# Reading a nanobody interface on a DUF7793 protein

The target is a DUF7793 domain-containing protein from Thalassotalea, possibly just one domain of it.

Target sequence: MIQNQHGCVHIECQGNIIIATLTGAFNDLGANTYAQGVEKVVESFHENKYAILVDNTKLEGGTPEAYQIVEQHNQWLNSTSLVAKAFVVRSEVTTNLIKSLSPSVNQQTTKSFNEKSEAMKWLQTLLK

Starting nanobody (VHH): QVQLVESGGRLVQTGGSLRLSCAASGDTLNNYLVGWFRQAPGKEREFVAAIRWYLGLTYYADSVAGRFTISRDNAKNTVALQMNSLKPEDTAIYYCAALRGTVNRKDADYWGQGTQVTVSS

Structure prediction before any mutation:
Amino acid sequence: MIQNQHGCVHIECQGNIIIATLTGAFNDLGANTYAQGVEKVVESFHENKYAILVDNTKLEGGTPEAYQIVEQHNQWLNSTSLVAKAFVVRSEVTTNLIKSLSPSVNQQTTKSFNEKSEAMKWLQTLLK
Amino acid sequence: QVQLVESGGRLVQTGGSLRLSCAASGDTLNNYLVGWFRQAPGKEREFVAAIRWYLGLTYYADSVAGRFTISRDNAKNTVALQMNSLKPEDTAIYYCAALRGTVNRKDADYWGQGTQVTVSS
């Protein structure tokens, strides 16, 4: 069975900070696009320390299958040189749900922010 | 734990093709990169190709890009390396490997026993 991707992913880098913007509701195909996009960038850093900013301000949720992919992605990240992950959210409820559905996030250094600029400052400080 | 068993290595002529296979057993490979490293006599072991098991994302060394294709068969729990346009420089022992993290790591978490590929001129 072939299904259409749900959820929109935009990925960019500023130095060693990966900035992922997630929009809409995600199915497994959308989550896989997100995970593959981030993992490809991580590979390009060649074991150098890096950080991730995930902009979830327009995230509308995901299917159980999408969160399974996110959990496998986070297990992989925990074997890399990830220093910290910042969540940009409108509510900590979003972050708490993500941590509940992907327990491997709890092994990461994470913090939630209402503003992208403050998240960037925090990550830049930790990368020094 | 993961066990990896390679097969398919043999002697081929320059310009030939060869398919290597790696059978995996044990724990799930979902959070692993699975792929191939090779070691020629007197040289350090080098990365060849890998696939991110559950995502399907592939990686290739520059020296083999466009000539080799890595694939997986989820039903048979195998990884295959299709090697085309073989050159004498491809002569090596090819090791199947499973690793977490990036392919730039010096070591994998699990290694196969190796299979010899020899490309004659």

Residues are numbered sequentially along each chain, without an antibody numbering scheme. All structures and binding outcomes here are computational predictions, and none has been measured.

The nanobody sits across two helical stretches of the target, Asn32 to Glu43 and Ile69 to Ser79. In its CDR2, Arg52 forms a salt bridge with target Glu39 and lies against target Trp76, while Tyr54, Leu55, Leu57 and Tyr59 spread over the helices. In CDR3, the backbones of Gly101 and Val103 hydrogen-bond to target Trp76 and Glu43, respectively, and Thr102 lies between them. From CDR1, Asn31 hydrogen-bonds to target Gln75.

Each trial mutates the best design so far and is compared with it.

## Trial 1: T102D

T102D, in CDR3, is predicted to be strongly deleterious. Binder Thr102 rests against target Val42, Glu43 and Trp76 and hydrogen-bonds to Glu47, whereas the aspartate variant has no reliable binding pose. A carboxylate beside these glutamates is probably repelled, and it lacks threonine's methyl group for packing.

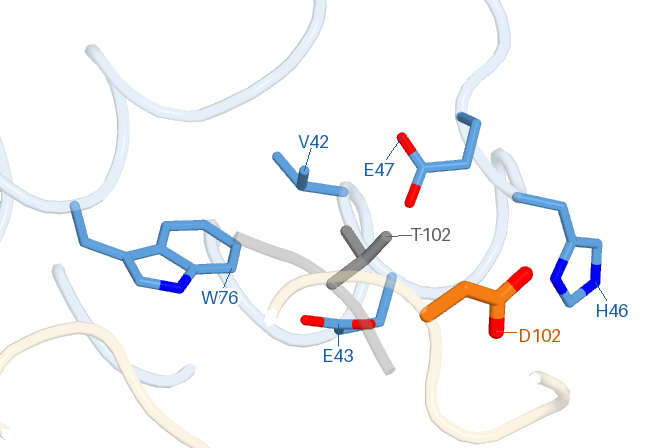
T102D near target Val42, Glu43, Glu47 and Trp76, with the old side chain in gray, the new one in orange and target residues in blue. Each close-up shows one of several predicted models, with close polar atoms joined by dashes; the text follows the consensus of the predictions, so the two can differ.

## Trial 2: L55R

The CDR2 mutation L55R is expected to reduce affinity sharply. Binder Leu55 covers target Ala35, Gln36 and Glu39, and its backbone hydrogen-bonds to Gln36. With arginine, the complex cannot be modelled confidently. Despite the nearby acid, this patch seems to suit a compact hydrophobic group better than a long, charged one.

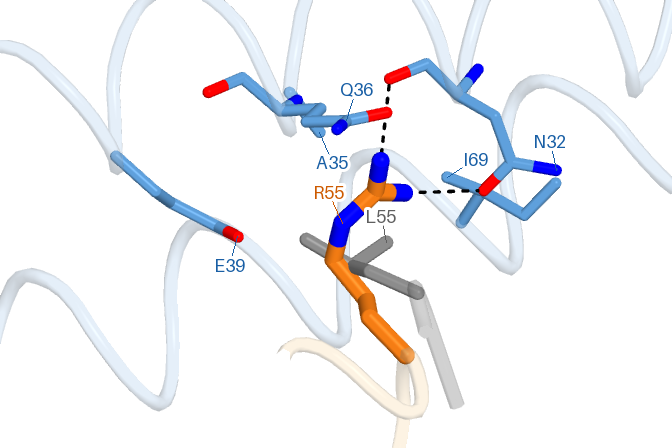
L55R beside target Ala35, Gln36 and Glu39.

## Trial 3: L99I/V103I/N104G

Together, the CDR3 mutations L99I/V103I/N104G are predicted to boost binding greatly. Binder position 99 has no lasting target contact before or after. Ile103 keeps valine's packing and backbone hydrogen bond with target Glu43, while Gly104 gives up asparagine's faint contact with target Glu47. Binder Thr102 also loses touch with target Val42.

These contacts do not explain the gain. The loop may settle more easily, but no single mutation can be credited. All three are carried forward.

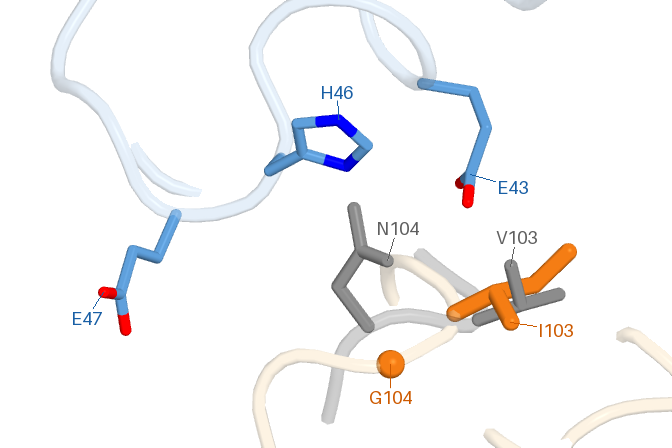
V103I/N104G with target Glu43, His46 and Glu47.

## Trial 4: G101S

G101S, in CDR3, is predicted to be very damaging. The backbone of binder Gly101 hydrogen-bonds to target Trp76, and with serine no dependable pose emerges. Glycine can approach closely and adopt backbone angles that other residues disfavor, so even a small side chain may disrupt this contact.

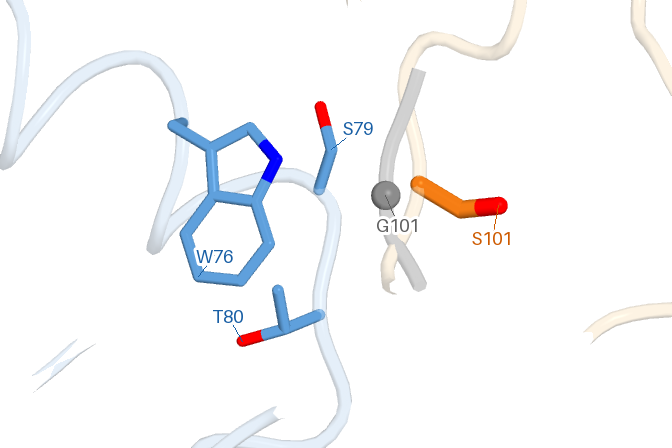
G101S laid onto the earlier design's pose, near target Trp76, Ser79 and Thr80.

## Trial 5: L55P

A large loss of affinity is expected from L55P, in CDR2. The variant cannot be placed on the target with confidence. Proline is nonpolar, but it lacks the reach that lets binder Leu55 cover target Ala35, Gln36 and Glu39. It also restricts the backbone and has no amide hydrogen, which could upset the hydrogen bond to target Gln36.

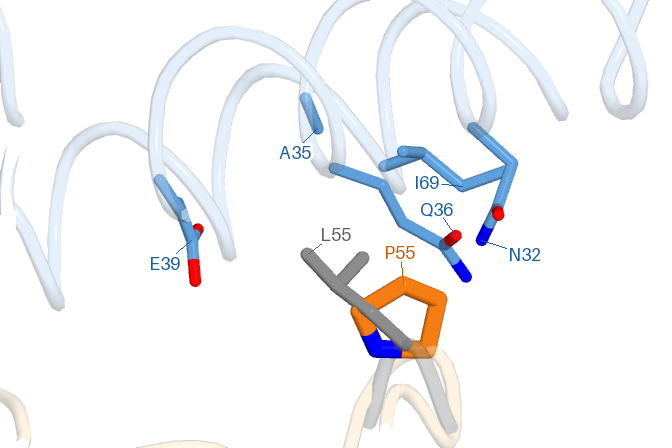
L55P laid onto the earlier design's pose, beside target Ala35, Gln36 and Glu39.

## Trial 6: V34I

V34I, in CDR1, is predicted to be beneficial. Neither side chain makes a persistent target contact, yet the interface shifts. Binder Arg52 gains a salt bridge to target Glu43 and loses a hydrogen bond to the target Gln72 backbone. Binder Tyr54 moves from target Ile69 to His73, binder Asn30 meets target Gln72, and binder Asn31 releases target Gln75.

The extra carbon plausibly adjusts packing beneath the binding loops. Ile34 is kept.

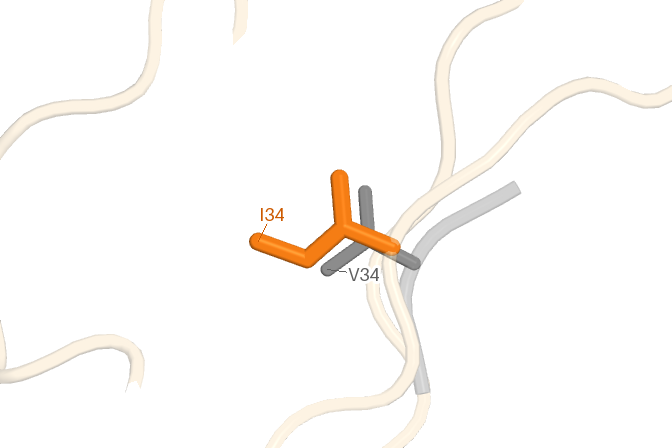
V34I, with no target residue close enough to be drawn.

## Trial 7: G101F

Back in CDR3, G101F is predicted to diminish binding severely. An aromatic ring might in principle stack with target Trp76, the hydrogen-bond partner of binder Gly101, but the variant yields no trustworthy pose. Since small serine and bulky phenylalanine both fare badly, the likely requirement is glycine's flexibility or its lack of a side chain.

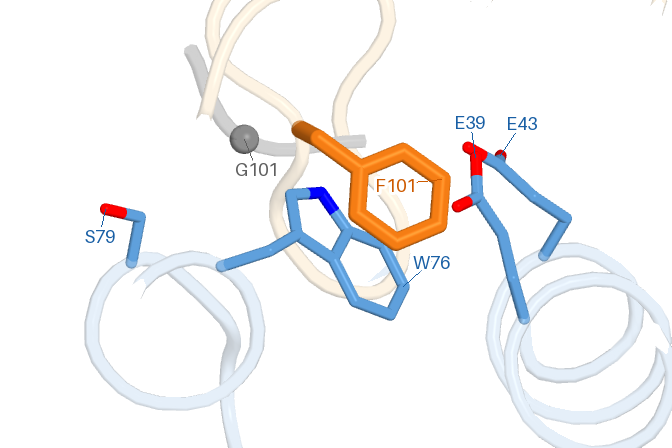
G101F laid onto the earlier design's pose, among target Glu39, Glu43, Trp76 and Ser79.

## Trial 8: R52I

The CDR2 mutation R52I is predicted to be highly deleterious. Binder Arg52 now forms salt bridges with target Glu39 and Glu43 and lies against Trp76. With isoleucine, the binding mode becomes uncertain. A short, neutral side chain presumably leaves the acids without their partner and cannot replace arginine's contact with the indole ring.

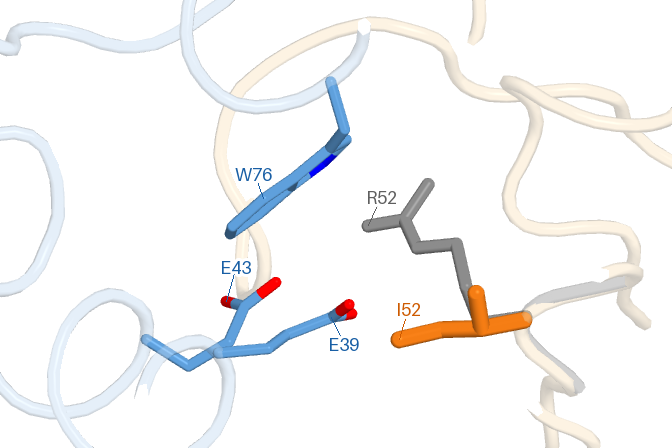
R52I laid onto the earlier design's pose, facing target Glu39, Glu43 and Trp76.

## Trial 9: T102V

T102V, in CDR3, is expected to reduce affinity substantially. Binder Thr102 touches target Glu43, Trp76 and Thr80 and hydrogen-bonds to Glu47; valine retains only the Glu43 and Trp76 contacts. Elsewhere, binder Leu55 separates from target Asn32 and binder Arg52 packs less against target Glu39, though binder Tyr54 regains target Ile69.

Valine has nearly threonine's shape, with a methyl in place of the hydroxyl, which suggests that polarity matters here.

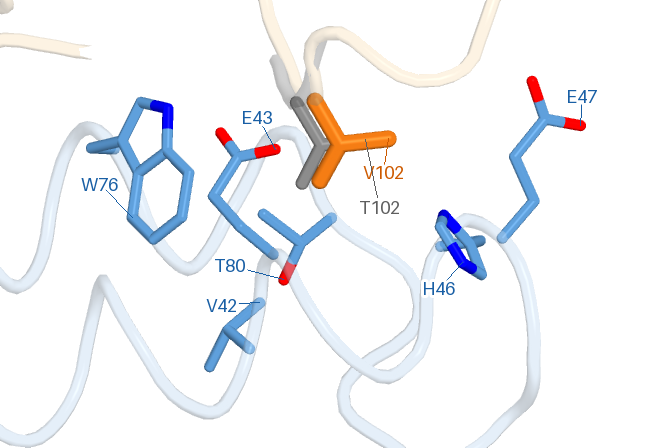
T102V with target Glu43, Glu47, Trp76 and Thr80.

## Trial 10: N31T

An advantage is predicted for N31T, in CDR1. Binder Asn31 hydrogen-bonds to the backbone of target Gln72, whereas threonine nestles against that residue. Binder Asn30 loses its own contact with target Gln72, and binder Arg100 loses a hydrogen bond to target Ser79.

A compact, branched side chain may fit this spot better, although the contacts alone do not account for the gain. Thr31 joins the best design so far.

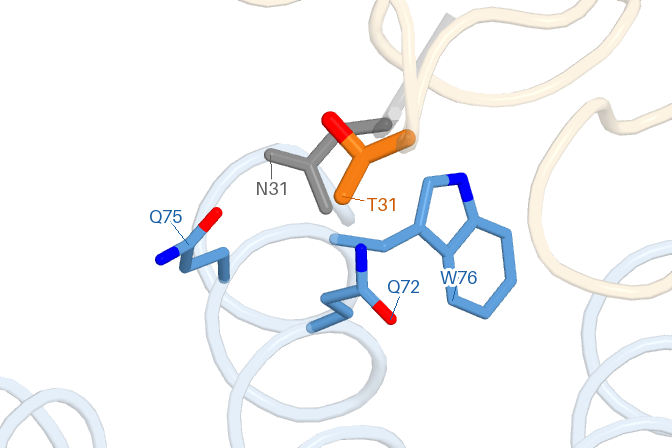
N31T beside target Gln72, Gln75 and Trp76.

## Trial 11: T102V

Tried with Thr31 in place, T102V is again predicted to be very damaging. Valine stays against target Glu43 but trades Trp76 and Thr80 for His46. Binder Leu55 and Tyr59 lose packing with target Asn32 and Glu39, respectively, while binder Arg100 meets target Ser79 and binder Tyr54 shifts its hydrogen bond on target His73.

This time binder Thr102 has no hydrogen bond to target Glu47 to lose, so that bond cannot be the whole explanation. Threonine may simply seat the loop better in these partly polar surroundings.

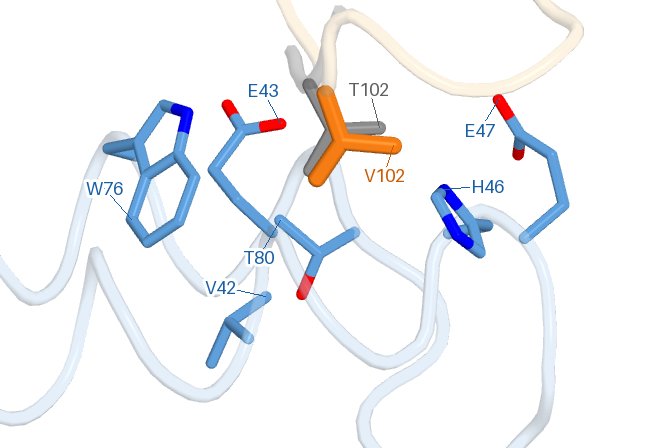
T102V with target Glu43, His46, Trp76 and Thr80.

## Trial 12: R100W

R100W, in CDR3, is predicted to diminish binding greatly. Binder Arg100 only grazes target Trp76 and Ser79, yet the tryptophan variant has no convincing pose. Such slight contacts do not explain the loss. A rigid ring may crowd the loop, or the positive charge may help near an acidic surface.

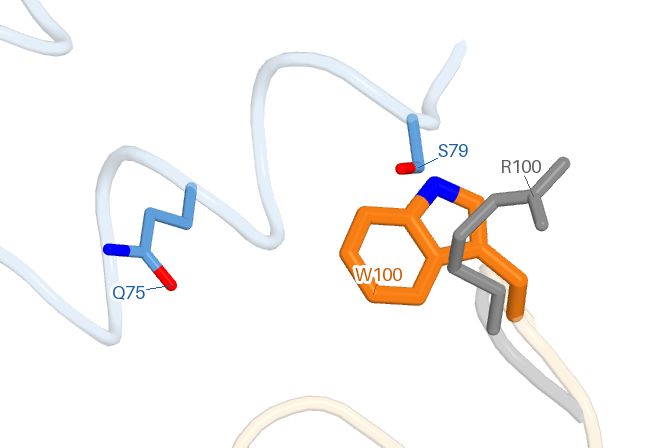
R100W laid onto the earlier design's pose, near target Gln75 and Ser79.

## Trial 13: Y59F

The CDR2 mutation Y59F is expected to cause a steep drop in affinity. Binder Tyr59 hydrogen-bonds to target Glu39 and lies against both Glu39 and Glu43; phenylalanine keeps only the Glu43 contact. Binder Arg52 also loses packing with target Glu39, which binder Leu55 picks up, and binder Thr31 and Thr102 shift their contacts.

Only a hydroxyl is removed, so its bond to the target carboxylate probably helps organize this region.

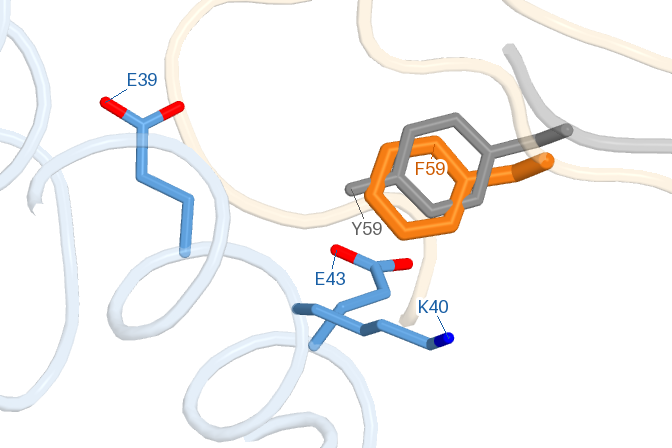
Y59F beside target Glu39, Lys40 and Glu43.

## Trial 14: R100Y

R100Y, in CDR3, is predicted to be strongly deleterious. As with tryptophan, the complex cannot be modelled reliably, and binder Arg100's glancing contact with target Trp76 and Ser79 offers little explanation. Both mutations remove a charge and add a ring, so the two effects cannot be separated.

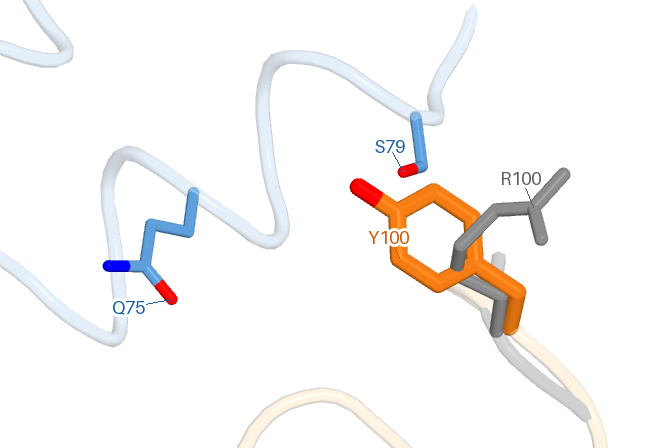
R100Y laid onto the earlier design's pose, near target Gln75 and Ser79.

## Trial 15: L57F/T102N/I103L

Spanning CDR2 and CDR3, L57F/T102N/I103L is expected to reduce affinity markedly. Binder Phe57 keeps leucine's contacts with target Gln36 and Lys40 but loses Glu39. Binder Asn102 stays against target Glu43 and hydrogen-bonds to the His46 backbone, giving up Trp76 and Thr80. Binder Leu103 retains the backbone hydrogen bond to target Glu43 without isoleucine's packing.

Binder Thr31 gains contact with target Trp76, but each mutated site sheds some packing. Poorer shape matching is a plausible cause, with no one mutation isolated.

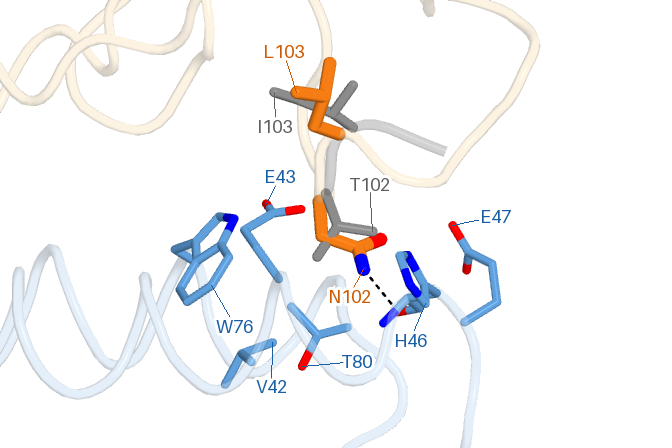
T102N/I103L with target Glu43, His46, Trp76 and Thr80.

## Trial 16: G56S/L57F/Y59N

The CDR2 combination G56S/L57F/Y59N is predicted to be severely damaging. Beforehand, binder Gly56 brushes target Gln36, binder Leu57 covers target Gln36, Glu39 and Lys40, and binder Tyr59 hydrogen-bonds to target Glu39. Afterwards, no credible pose remains. Serine may strain the turn, phenylalanine may fit poorly, and asparagine may be too short to replace tyrosine, but their contributions are unresolved.

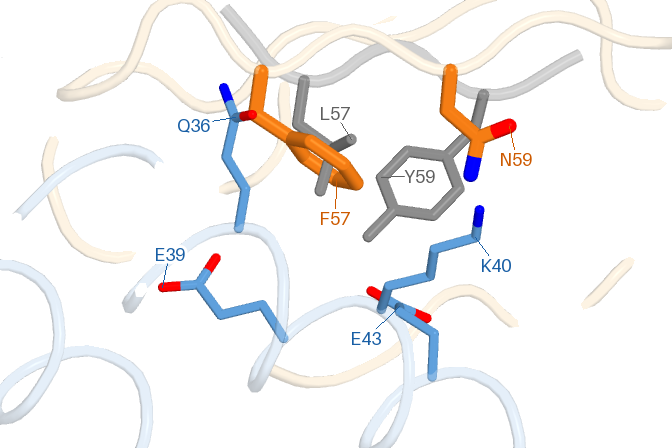
L57F/Y59N with target Gln36, Glu39, Lys40 and Glu43.

## The resulting design

The best design overall comes from trial 10 and carries N31T/V34I/L99I/V103I/N104G. It is predicted to bind far better than the start, with a confidently modelled interface in which the binder Gly104 backbone now hydrogen-bonds to target Glu47.

Final sequence: QVQLVESGGRLVQTGGSLRLSCAASGDTLNTYLIGWFRQAPGKEREFVAAIRWYLGLTYYADSVAGRFTISRDNAKNTVALQMNSLKPEDTAIYYCAAIRGTIGRKDADYWGQGTQVTVSS

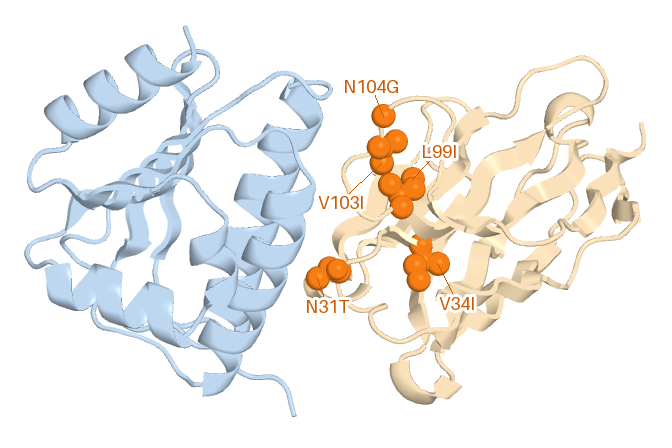
The final complex, with the target in pale blue, the binder in pale orange and side chains that differ from the start as orange spheres.

## What this target wants from a binder

The predictions favor a binder that engages target Glu39, Glu43 and Trp76. In CDR2, that means a long, positive Arg52 bridging the acids and Tyr59 offering its hydroxyl to target Glu39. Binder Leu55 supplies hydrophobic cover for target Asn32, Ala35 and Gln36. Binder Leu57 continues along that helix and Tyr54 meets target Gln72 and His73, though neither is tested alone.

In CDR3, the predictions favor Gly101 for a close backbone approach to target Trp76, a small, branched, polar Thr102, and Arg100 over aromatic replacements. Ile99, Ile103 and Gly104 are supported as a set. In CDR1, the favored residues are Thr31 against target Gln72 and Ile34 behind the interface.

The changes predicted to be worth avoiding in the binder are a side chain at 101, an acid or valine at 102, arginine or proline at 55, and loss of the charge at 52 or the hydroxyl at 59. The predicted gains come from modest changes around these anchors.